# Mutating a two-helix minibinder against a Propionibacterium MarR family protein

A lone phenylalanine is the only aromatic residue in the site studied here, a mostly helical surface on a MarR family protein from Propionibacterium. Aliphatic, polar and charged residues surround it. The binder is a 70-residue minibinder that meets this surface with two helices.

Target sequence, possibly one domain of the protein: MCADMVEATRQTSVDALQRIRETRELVARISPAIRRGGLSLEAFLALSALQGASPRGLSMSELAKSTGATPPTLTRHIDTLAARSMVYREIDVRDRRSTVIHISKIGRAAISRIDEQLDAMV

Starting binder: SPEEVERAASGFLQAIRGFLAYRRRRRRRRARGDDSDDDEEEEEAATRRFVQRFQQAQRPFEEALDEFLA

Predicted starting complex, target first:
């Protein structure tokens, strides 16, 4: 193996370890703020998407597209949020056989508290 | 491979930073009361993009990391 190949391989491994460390450190900084708000990361992302779509709301299909979450996983998160009064369901005026999901006042307050903690981390 | 992990980690790091910056900008805009129908549609689209970027970058990083450490 020539010296150029050995050096390139070693440098790439050092870069990878550095990026892994930086990324894990950033996640470790934001996770406590979200968990203190009582949310998993995926639930927080779903609630954030709903806040972005207020007051119109989103169907489950639209929310799955917005978050990239699978429908079974998303349903579990929405049920948890609804049980905590952070979201509510309403019949879609455009399709009365389907529902639209909305963020509640309680949900908006939860996001605001988490965002304040995230901003303080800078 | 180390290149795959480095690329995925860098992408996720950028996605996290972008998401946090976007949320800060959105909160500042709402505090000023800058609210219109065009702003609502653009905000919905922007929120979707940043949430999707976060999710789209997280999975490849976690998968590449698991393979790298295996």
């Amino acid at each position: 193996m020539c010296a150029d190949m050995v050096e390139a391989t070693r440098q790439t491994s050092v870069d990878a370890l550095q990026r892994i460390r930086e990324t894990r450190e950033l996640v470790a900084r934001i996770s406590p703020a979200i968990r203190r708000g009582g949310l998993s990361l995926e639930a927080f992302l779903a609630l954030s998407a709903l806040q972005g779509a207020s007051p119109r709301g989103l169907s489950m299909s639209e929310l799955a597209k917005s978050t990239g979450a699978t429908p079974p996983t998303l349903t579990r998160h929405i049920d948890t949020l609804a049980a905590r009064s952070m979201v509510y369901r309403e019949i879609d005026v455009r399709d009365r056989r389907s529902t639209v999901i909305h963020i509640s006042k309680i949900g908006r307050a939860a996001i605001s508290r988490i965002d304040e903690q995230l901003d303080a981390m800078v | 491979s180390p290149e795959e992990v480095e690329r995925a980690a860098s992408g996720f790091l950028q996605a996290i930073r972008g998401f946090l910056a976007y949320r800060r900008r959105r909160r500042r805009r709402r505090a000023r009361g800058d609210d219109s129908d065009d702003d609502e549609e653009e905000e919905e689209a922007a929120t979707r993009r940043f949430v999707q970027r976060f999710q789209q970058a997280q999975r490849p990083f976690e998968e590449a990391l698991d393979e790298f450490l295996a």

Every structure and binding verdict here comes from computation, not experiment. Each mutant is made from, and compared with, the best design so far, called the incumbent. Mutations are always in the binder.

## Mutant 1

Helix 1 receives p.Phe12Lys and p.Ile16Val. Phe12 rests on target Thr23 and Val27, and Ile16 on target Leu26. The mutant is a far poorer predicted binder and is dropped. No reliable pose emerges. Putting a charge on this largely nonpolar patch while shortening its neighbour plausibly weakens the packing, though the effects cannot be separated.

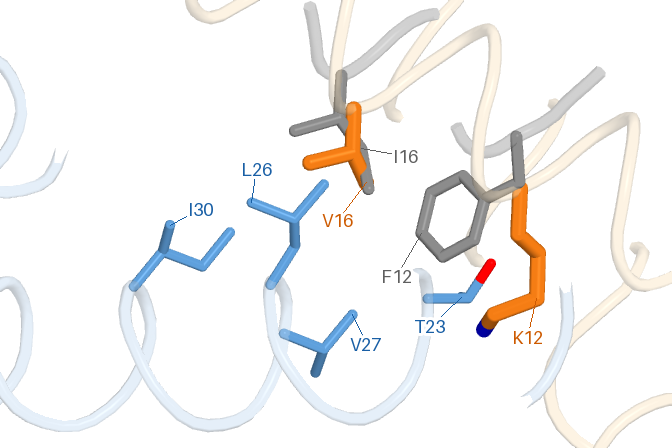
p.Phe12Lys and p.Ile16Val near target Thr23, Leu26, Val27 and Ile30, with old side chains gray, new ones orange and target residues blue. In every panel, a dashed line is a polar contact in that particular model; the description keeps to bonds found in a majority of the models.

## Mutant 2

The mutations are p.Arg23His and p.Gln52Thr. Arg23, in helix 1, lies against target Phe44, hydrogen-bonds to Ser48 and forms a salt bridge with Asp115. Gln52, in helix 2, touches target Ser66 and bonds to the Lys65 backbone. The pair scores far below the incumbent and is discarded. Without a dependable model of the complex, the cause stays open.

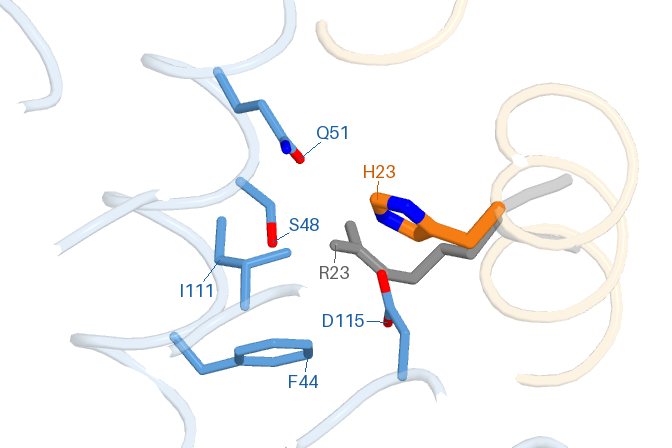
p.Arg23His, laid onto the earlier design's pose, near target Phe44, Ser48 and Asp115.

## Mutant 3

This mutant combines p.Phe19Ala, p.Arg23Gly and p.Glu44Gln. Phe19 sits on target Phe44 and Leu45, Arg23 reaches target Phe44, Ser48 and Asp115, and Glu44 touches target Gly52 and Ala53 while pairing with Arg56. Predicted binding is far poorer, so the start stays. The pose is uncertain. Losing a ring and charged side chains, while adding a helix-weakening glycine, offers several possible causes.

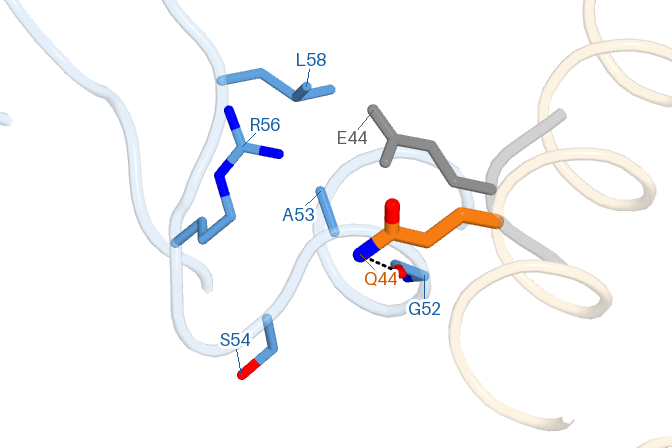
p.Glu44Gln near target Gly52, Ala53 and Arg56.

## Mutant 4

Next come p.Glu3Leu and p.Arg26Glu in helix 1. Glu3 touches target Thr12, and Arg26 hydrogen-bonds to target Gln51. The mutant scores level with the incumbent and is not kept. Leu3 only grazes Thr12 and Glu26 finds no lasting partner, suggesting that the original contacts contribute little.

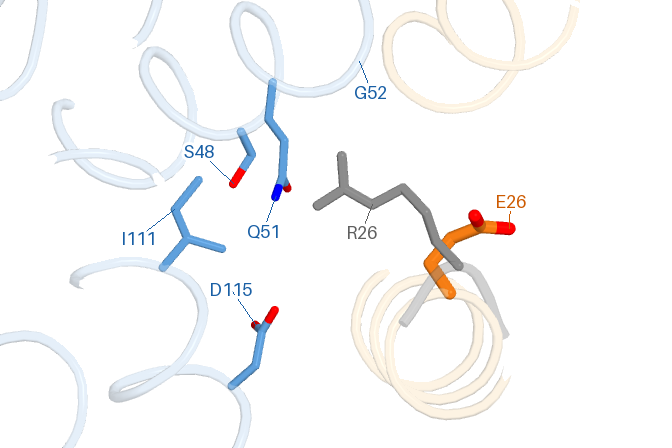
p.Arg26Glu near target Ser48, Gln51 and Asp115.

## Mutant 5

Here p.Arg17Leu joins p.Phe54Met and p.Gln58Trp. Arg17 brushes target Leu26, Phe54 covers target Leu41 and Leu45, and Gln58 skims target Leu41. The result is a poorer predicted binder and is set aside. Leu17 now packs against Leu26 and Met54 keeps both leucines, but Trp58 hardly reaches target Glu42, and binder Phe12 loses target Val27. Flexible methionine may fit less snugly than the ring, although no mutation is isolated.

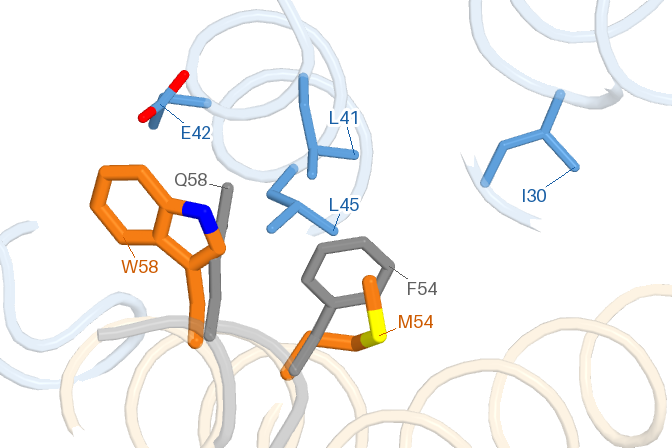
p.Phe54Met and p.Gln58Trp near target Leu41, Glu42 and Leu45.

## Mutant 6

On its own, p.Phe19Met replaces the ring lying on target Phe44 and Leu45. It scores below the incumbent, which stays. The complex cannot be modelled with confidence. Since methionine is also hydrophobic, the patch probably favors the broad, rigid shape of an aromatic ring.

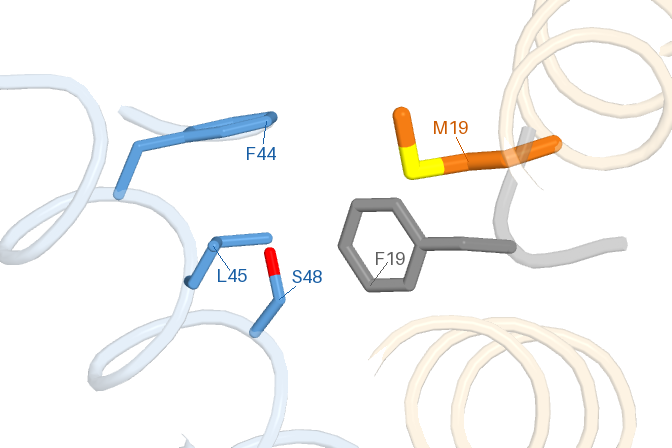
p.Phe19Met near target Phe44, Leu45 and Ser48.

## Mutant 7

The mutation p.Ala9Trp changes a helix 1 residue that nestles against target Arg19 and makes a backbone hydrogen bond with Thr23. This is a far poorer predicted binder and goes no further. No trustworthy pose is found. The helices probably approach too closely here to admit an indole ring.

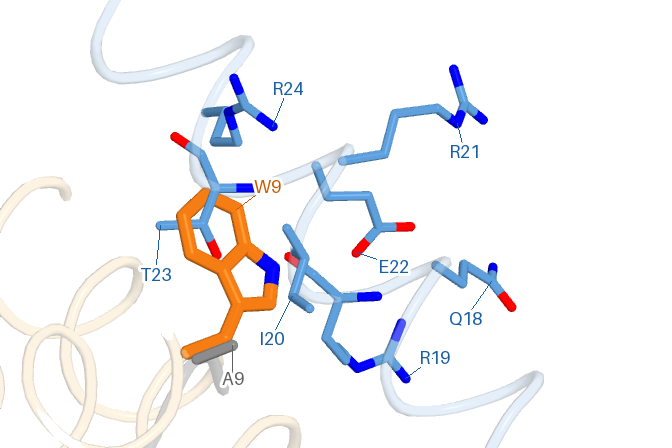
p.Ala9Trp, laid onto the earlier design's pose, near target Arg19, Ile20 and Thr23.

## Mutant 8

In helix 2, p.Gln55Ala replaces a residue that touches target Leu45 and Thr67 and bonds to the Thr67 backbone. The mutant scores above the incumbent and takes its place. Ala55 keeps only the packing on Thr67, while binder Gln52 gains a backbone-to-backbone hydrogen bond with target Ser66. A small, helix-favoring residue may let helix 2 settle more comfortably.

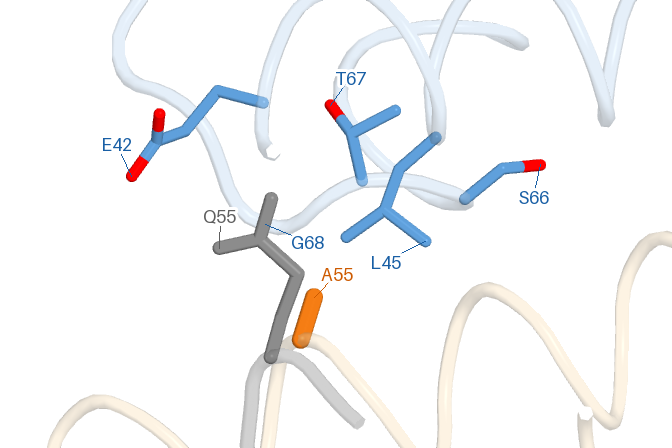
p.Gln55Ala near target Leu45, Ser66 and Thr67.

## Mutant 9

The incumbent receives p.Leu13Arg, p.Arg24Lys and p.Arg48Leu. Leu13 lies on target Glu22 and Leu26, Arg24 grazes target Asp119 and Val122, and Arg48 sits near the like-charged target Arg56. Together they make a better predicted binder, and all are carried forward.

Arg13 keeps the old packing, forms a salt bridge with target Glu22 and hydrogen-bonds to Thr23 and the Arg19 backbone, despite the nearby charge of Arg19. Leu48 exchanges a likely repulsion for packing on target Ala49 and Leu58, while Lys24 only brushes Asp119. Elsewhere, binder Ser10 and Arg26 lose their bonds to target Arg19 and Gln51. Either Arg13 or Leu48 could explain the gain, but neither is tested alone.

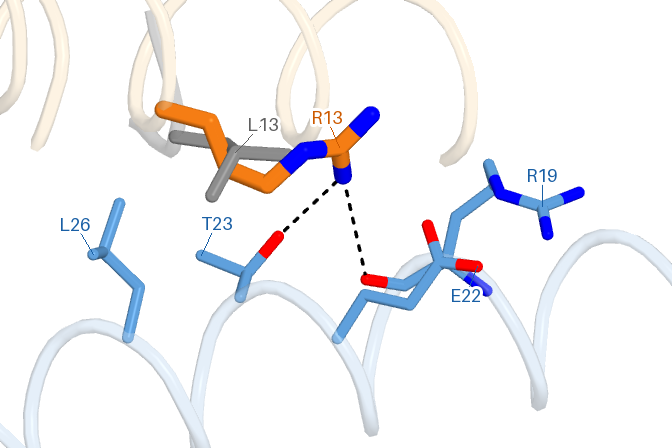
p.Leu13Arg near target Arg19, Glu22, Thr23 and Leu26.

## Mutant 10

This one pairs p.Arg23Asn with p.Gln52Glu. Arg23 currently bonds to target Ser48, Gln51 and Asp115, and Gln52 shares a backbone bond with target Ser66. Predicted binding is about unchanged, and the incumbent stays. Asn23 scarcely reaches Asp115, Glu52 keeps the backbone bond, and binder Phe19 gains target Ser48. The Arg23 salt bridge thus looks dispensable in this background.

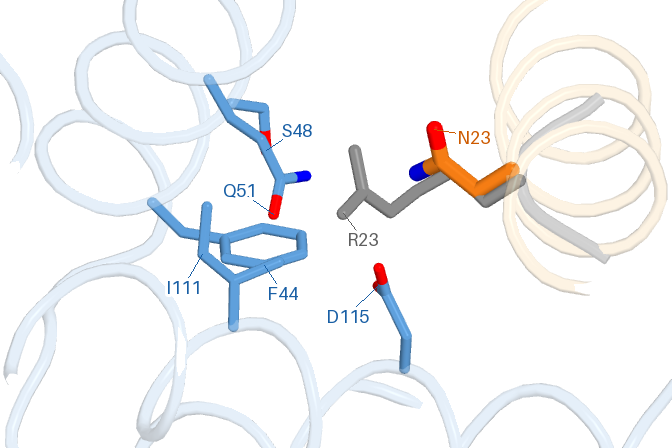
p.Arg23Asn near target Ser48, Gln51 and Asp115.

## Mutant 11

With p.Glu44Asp, the helix 2 acid that touches target Gly52 and Ala53 and pairs with Arg56 becomes shorter. The mutant scores below the incumbent and is dropped. Asp44 retains only Gly52, and binder Val51 loses target Ser66 and Thr67. New bonds from binder Arg26 to target Gln51 and Asp115 do not compensate. The charge apparently needs glutamate's reach to meet Arg56.

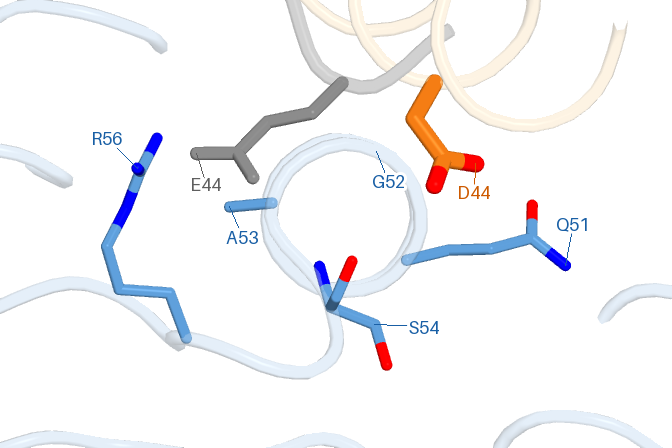
p.Glu44Asp near target Gly52, Ala53 and Arg56.

## Mutant 12

The mutation p.Ala21Leu enlarges a helix 1 residue with no lasting target contact. It is neither a better nor a poorer predicted binder and is not adopted. Leu21 also misses the target, which probably explains the tie despite small shifts in other contacts.

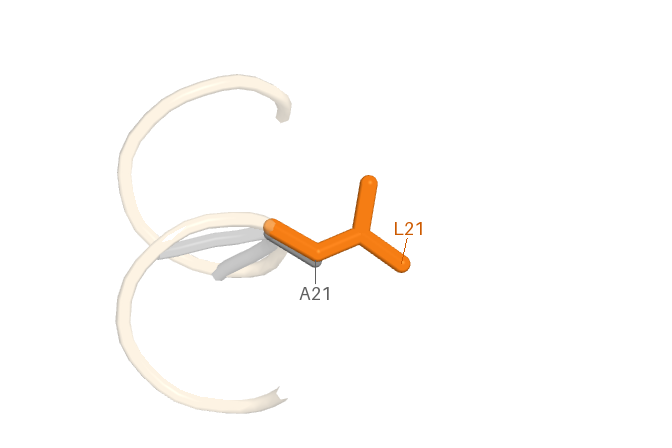
p.Ala21Leu, with no target residue close enough to draw.

## Mutant 13

Helix 1 takes p.Glu6Met and p.Phe12Tyr. Glu6 leans on target Arg19 but is close to the like-charged Asp15, and Phe12 covers target Thr23 and Val27. The pair scores above the incumbent and succeeds it. Met6 packs along target Asp15, Ala16 and Arg19, while Tyr12 preserves the ring's contacts. Relief of repulsion and broader packing at position 6 are a plausible reason, though the tyrosine may contribute.

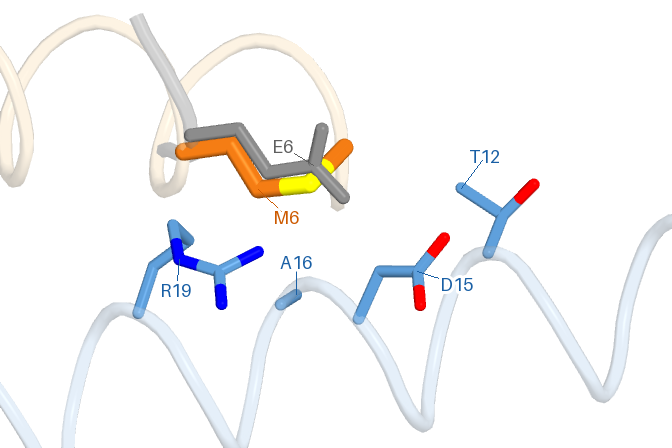
p.Glu6Met near target Asp15, Ala16 and Arg19.

## Mutant 14

Now p.Gln52Glu appears alone. Gln52 touches target Ser66 and hydrogen-bonds to the backbones of Lys65 and Ser66. The mutant scores on a par with the incumbent, which remains. Glu52 only skims both residues, so these bonds seem to carry little weight.

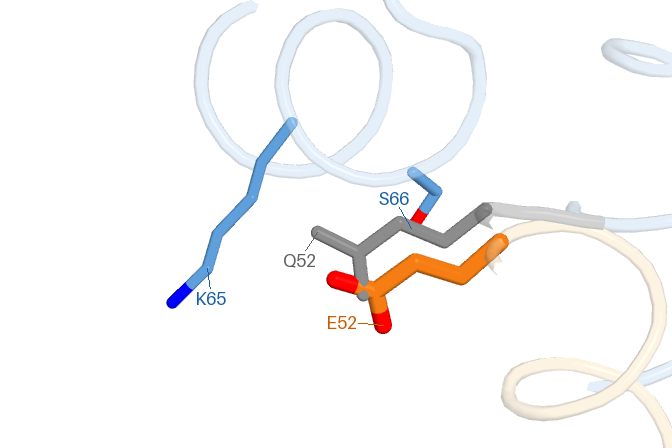
p.Gln52Glu near target Lys65 and Ser66.

## Mutant 15

In helix 2, p.Glu41Arg reverses the charge of a residue with no stable target partner. Predicted binding holds steady, and the mutation is left behind. Arg41 finds no partner either, so its charge probably matters little to the interface.

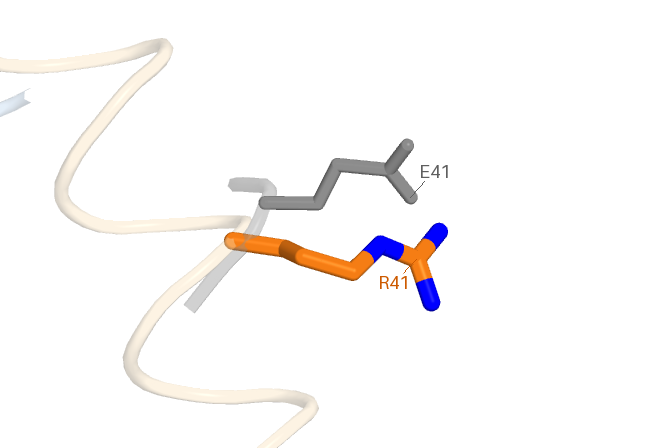
p.Glu41Arg, with no target residue near enough to show.

## Mutant 16

The mutation p.Gln58Met alters a helix 2 residue that brushes target Leu41 and Glu42. It ties with the incumbent and is not retained. Met58 packs against Leu41, and binder Arg27 gains a salt bridge with target Asp115. Why these additions bring no gain is unclear.

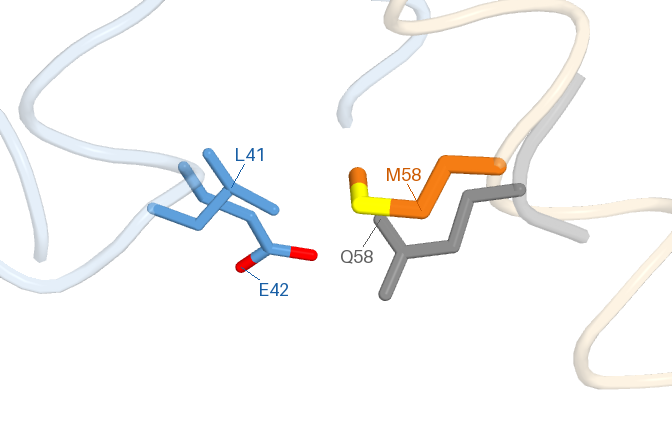
p.Gln58Met near target Leu41 and Glu42.

## Mutant 17

Helix 2 receives p.Ala55Arg and p.Ala57Glu. Ala55 rests on target Thr67, while Ala57 has no regular target contact. This mutant is a poorer predicted binder and is discarded. Arg55 pairs with target Glu42, touches Leu45 and Thr67, and bonds to the Thr67 backbone, whereas Glu57 stays clear. Across the interface, binder Ala9 loses its bond to target Thr23 and Arg13 its salt bridge with Glu22. A long residue at 55 may shift the whole binder, consistent with mutant 8, although Glu57 could share the blame.

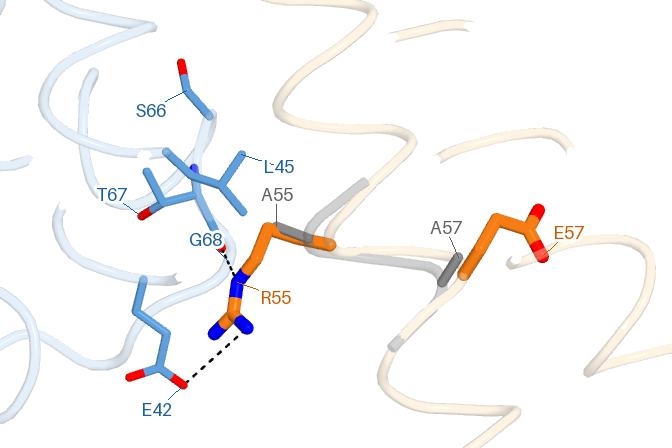
p.Ala55Arg and p.Ala57Glu, shown with target Glu42, Leu45 and Thr67.

## Mutant 18

The mutations are p.Glu40Met and p.Leu65Val, both in helix 2. Glu40 makes no persistent target contact, and Leu65 lies on target Ile20. The pair scores about the same as the incumbent and is not kept. Met40 remains free of the target and Val65 still reaches Ile20, so a smaller aliphatic residue seems adequate, even though binder Ala9 and Arg13 lose some contacts.

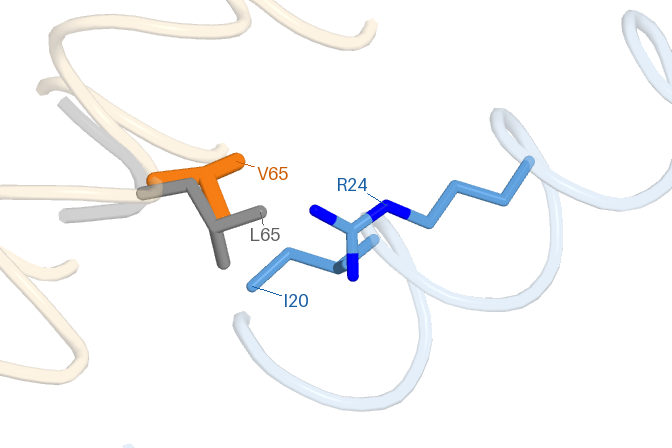
p.Leu65Val near target Ile20 and Arg24.

## Mutant 19

In helix 1, p.Leu20Tyr replaces a residue packed against target Leu118. The mutant scores below the incumbent and is dropped. Tyr20 spreads across target Ile30, Phe44, Leu118 and Val122, but binder Ala9 loses its backbone bond to target Thr23. The larger ring may displace the helix, or its hydroxyl may suit these nonpolar surroundings poorly.

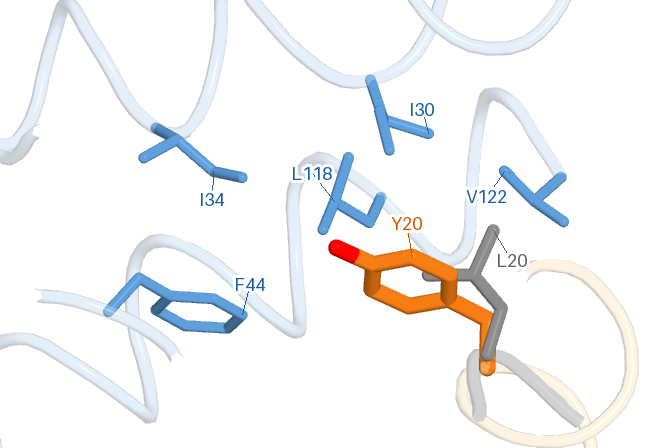
p.Leu20Tyr near target Ile30, Phe44, Leu118 and Val122.

## The resulting design

Mutant 13 is the best overall, a far better predicted binder than the start, with a confidently modelled interface. It carries p.Glu6Met, p.Phe12Tyr, p.Leu13Arg, p.Arg24Lys, p.Arg48Leu and p.Gln55Ala.

Final binder: SPEEVMRAASGYRQAIRGFLAYRKRRRRRRARGDDSDDDEEEEEAATLRFVQRFAQAQRPFEEALDEFLA

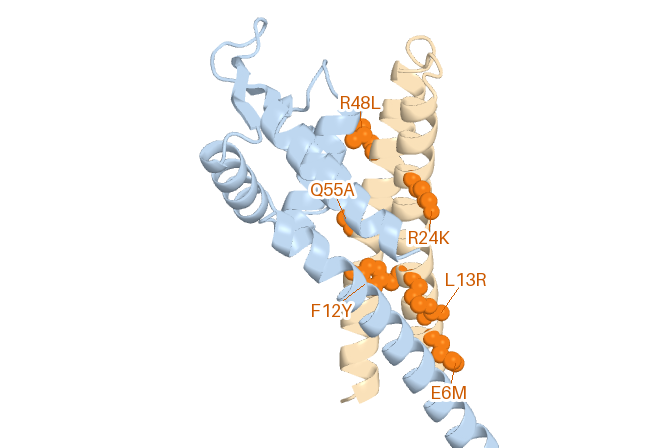
The final complex, with the target pale blue, the binder pale orange and side chains that differ from the start as orange spheres.

## What this target wants

The predictions favor a nonpolar core with well-fitted side chains. Single mutations support phenylalanine at binder position 19 against target Phe44 and Leu45, leucine at 20 against Leu118, and alanine at 9 and 55, facing Arg19 and Thr67. They also support glutamate at 44, long enough to reach target Arg56.

Evidence from combined mutations is less direct. It favors an aromatic ring at binder position 12 over target Thr23 and Val27, isoleucine at 16 on Leu26, and phenylalanine at 54 on Leu41 and Leu45. Arginine at 13 complements target Glu22, while hydrophobic residues at 6 and 48 avoid like-charge encounters with target Asp15 and Arg56.

Binder positions 21, 40, 41 and 65 tolerate the changes tried, and 52 accepts glutamate. The predictions argue against bulk at 9, 20 or 55, removing the ring at 19, and shortening the acid at 44. Extra local contacts are no guarantee of stronger predicted binding, particularly when contacts elsewhere are lost.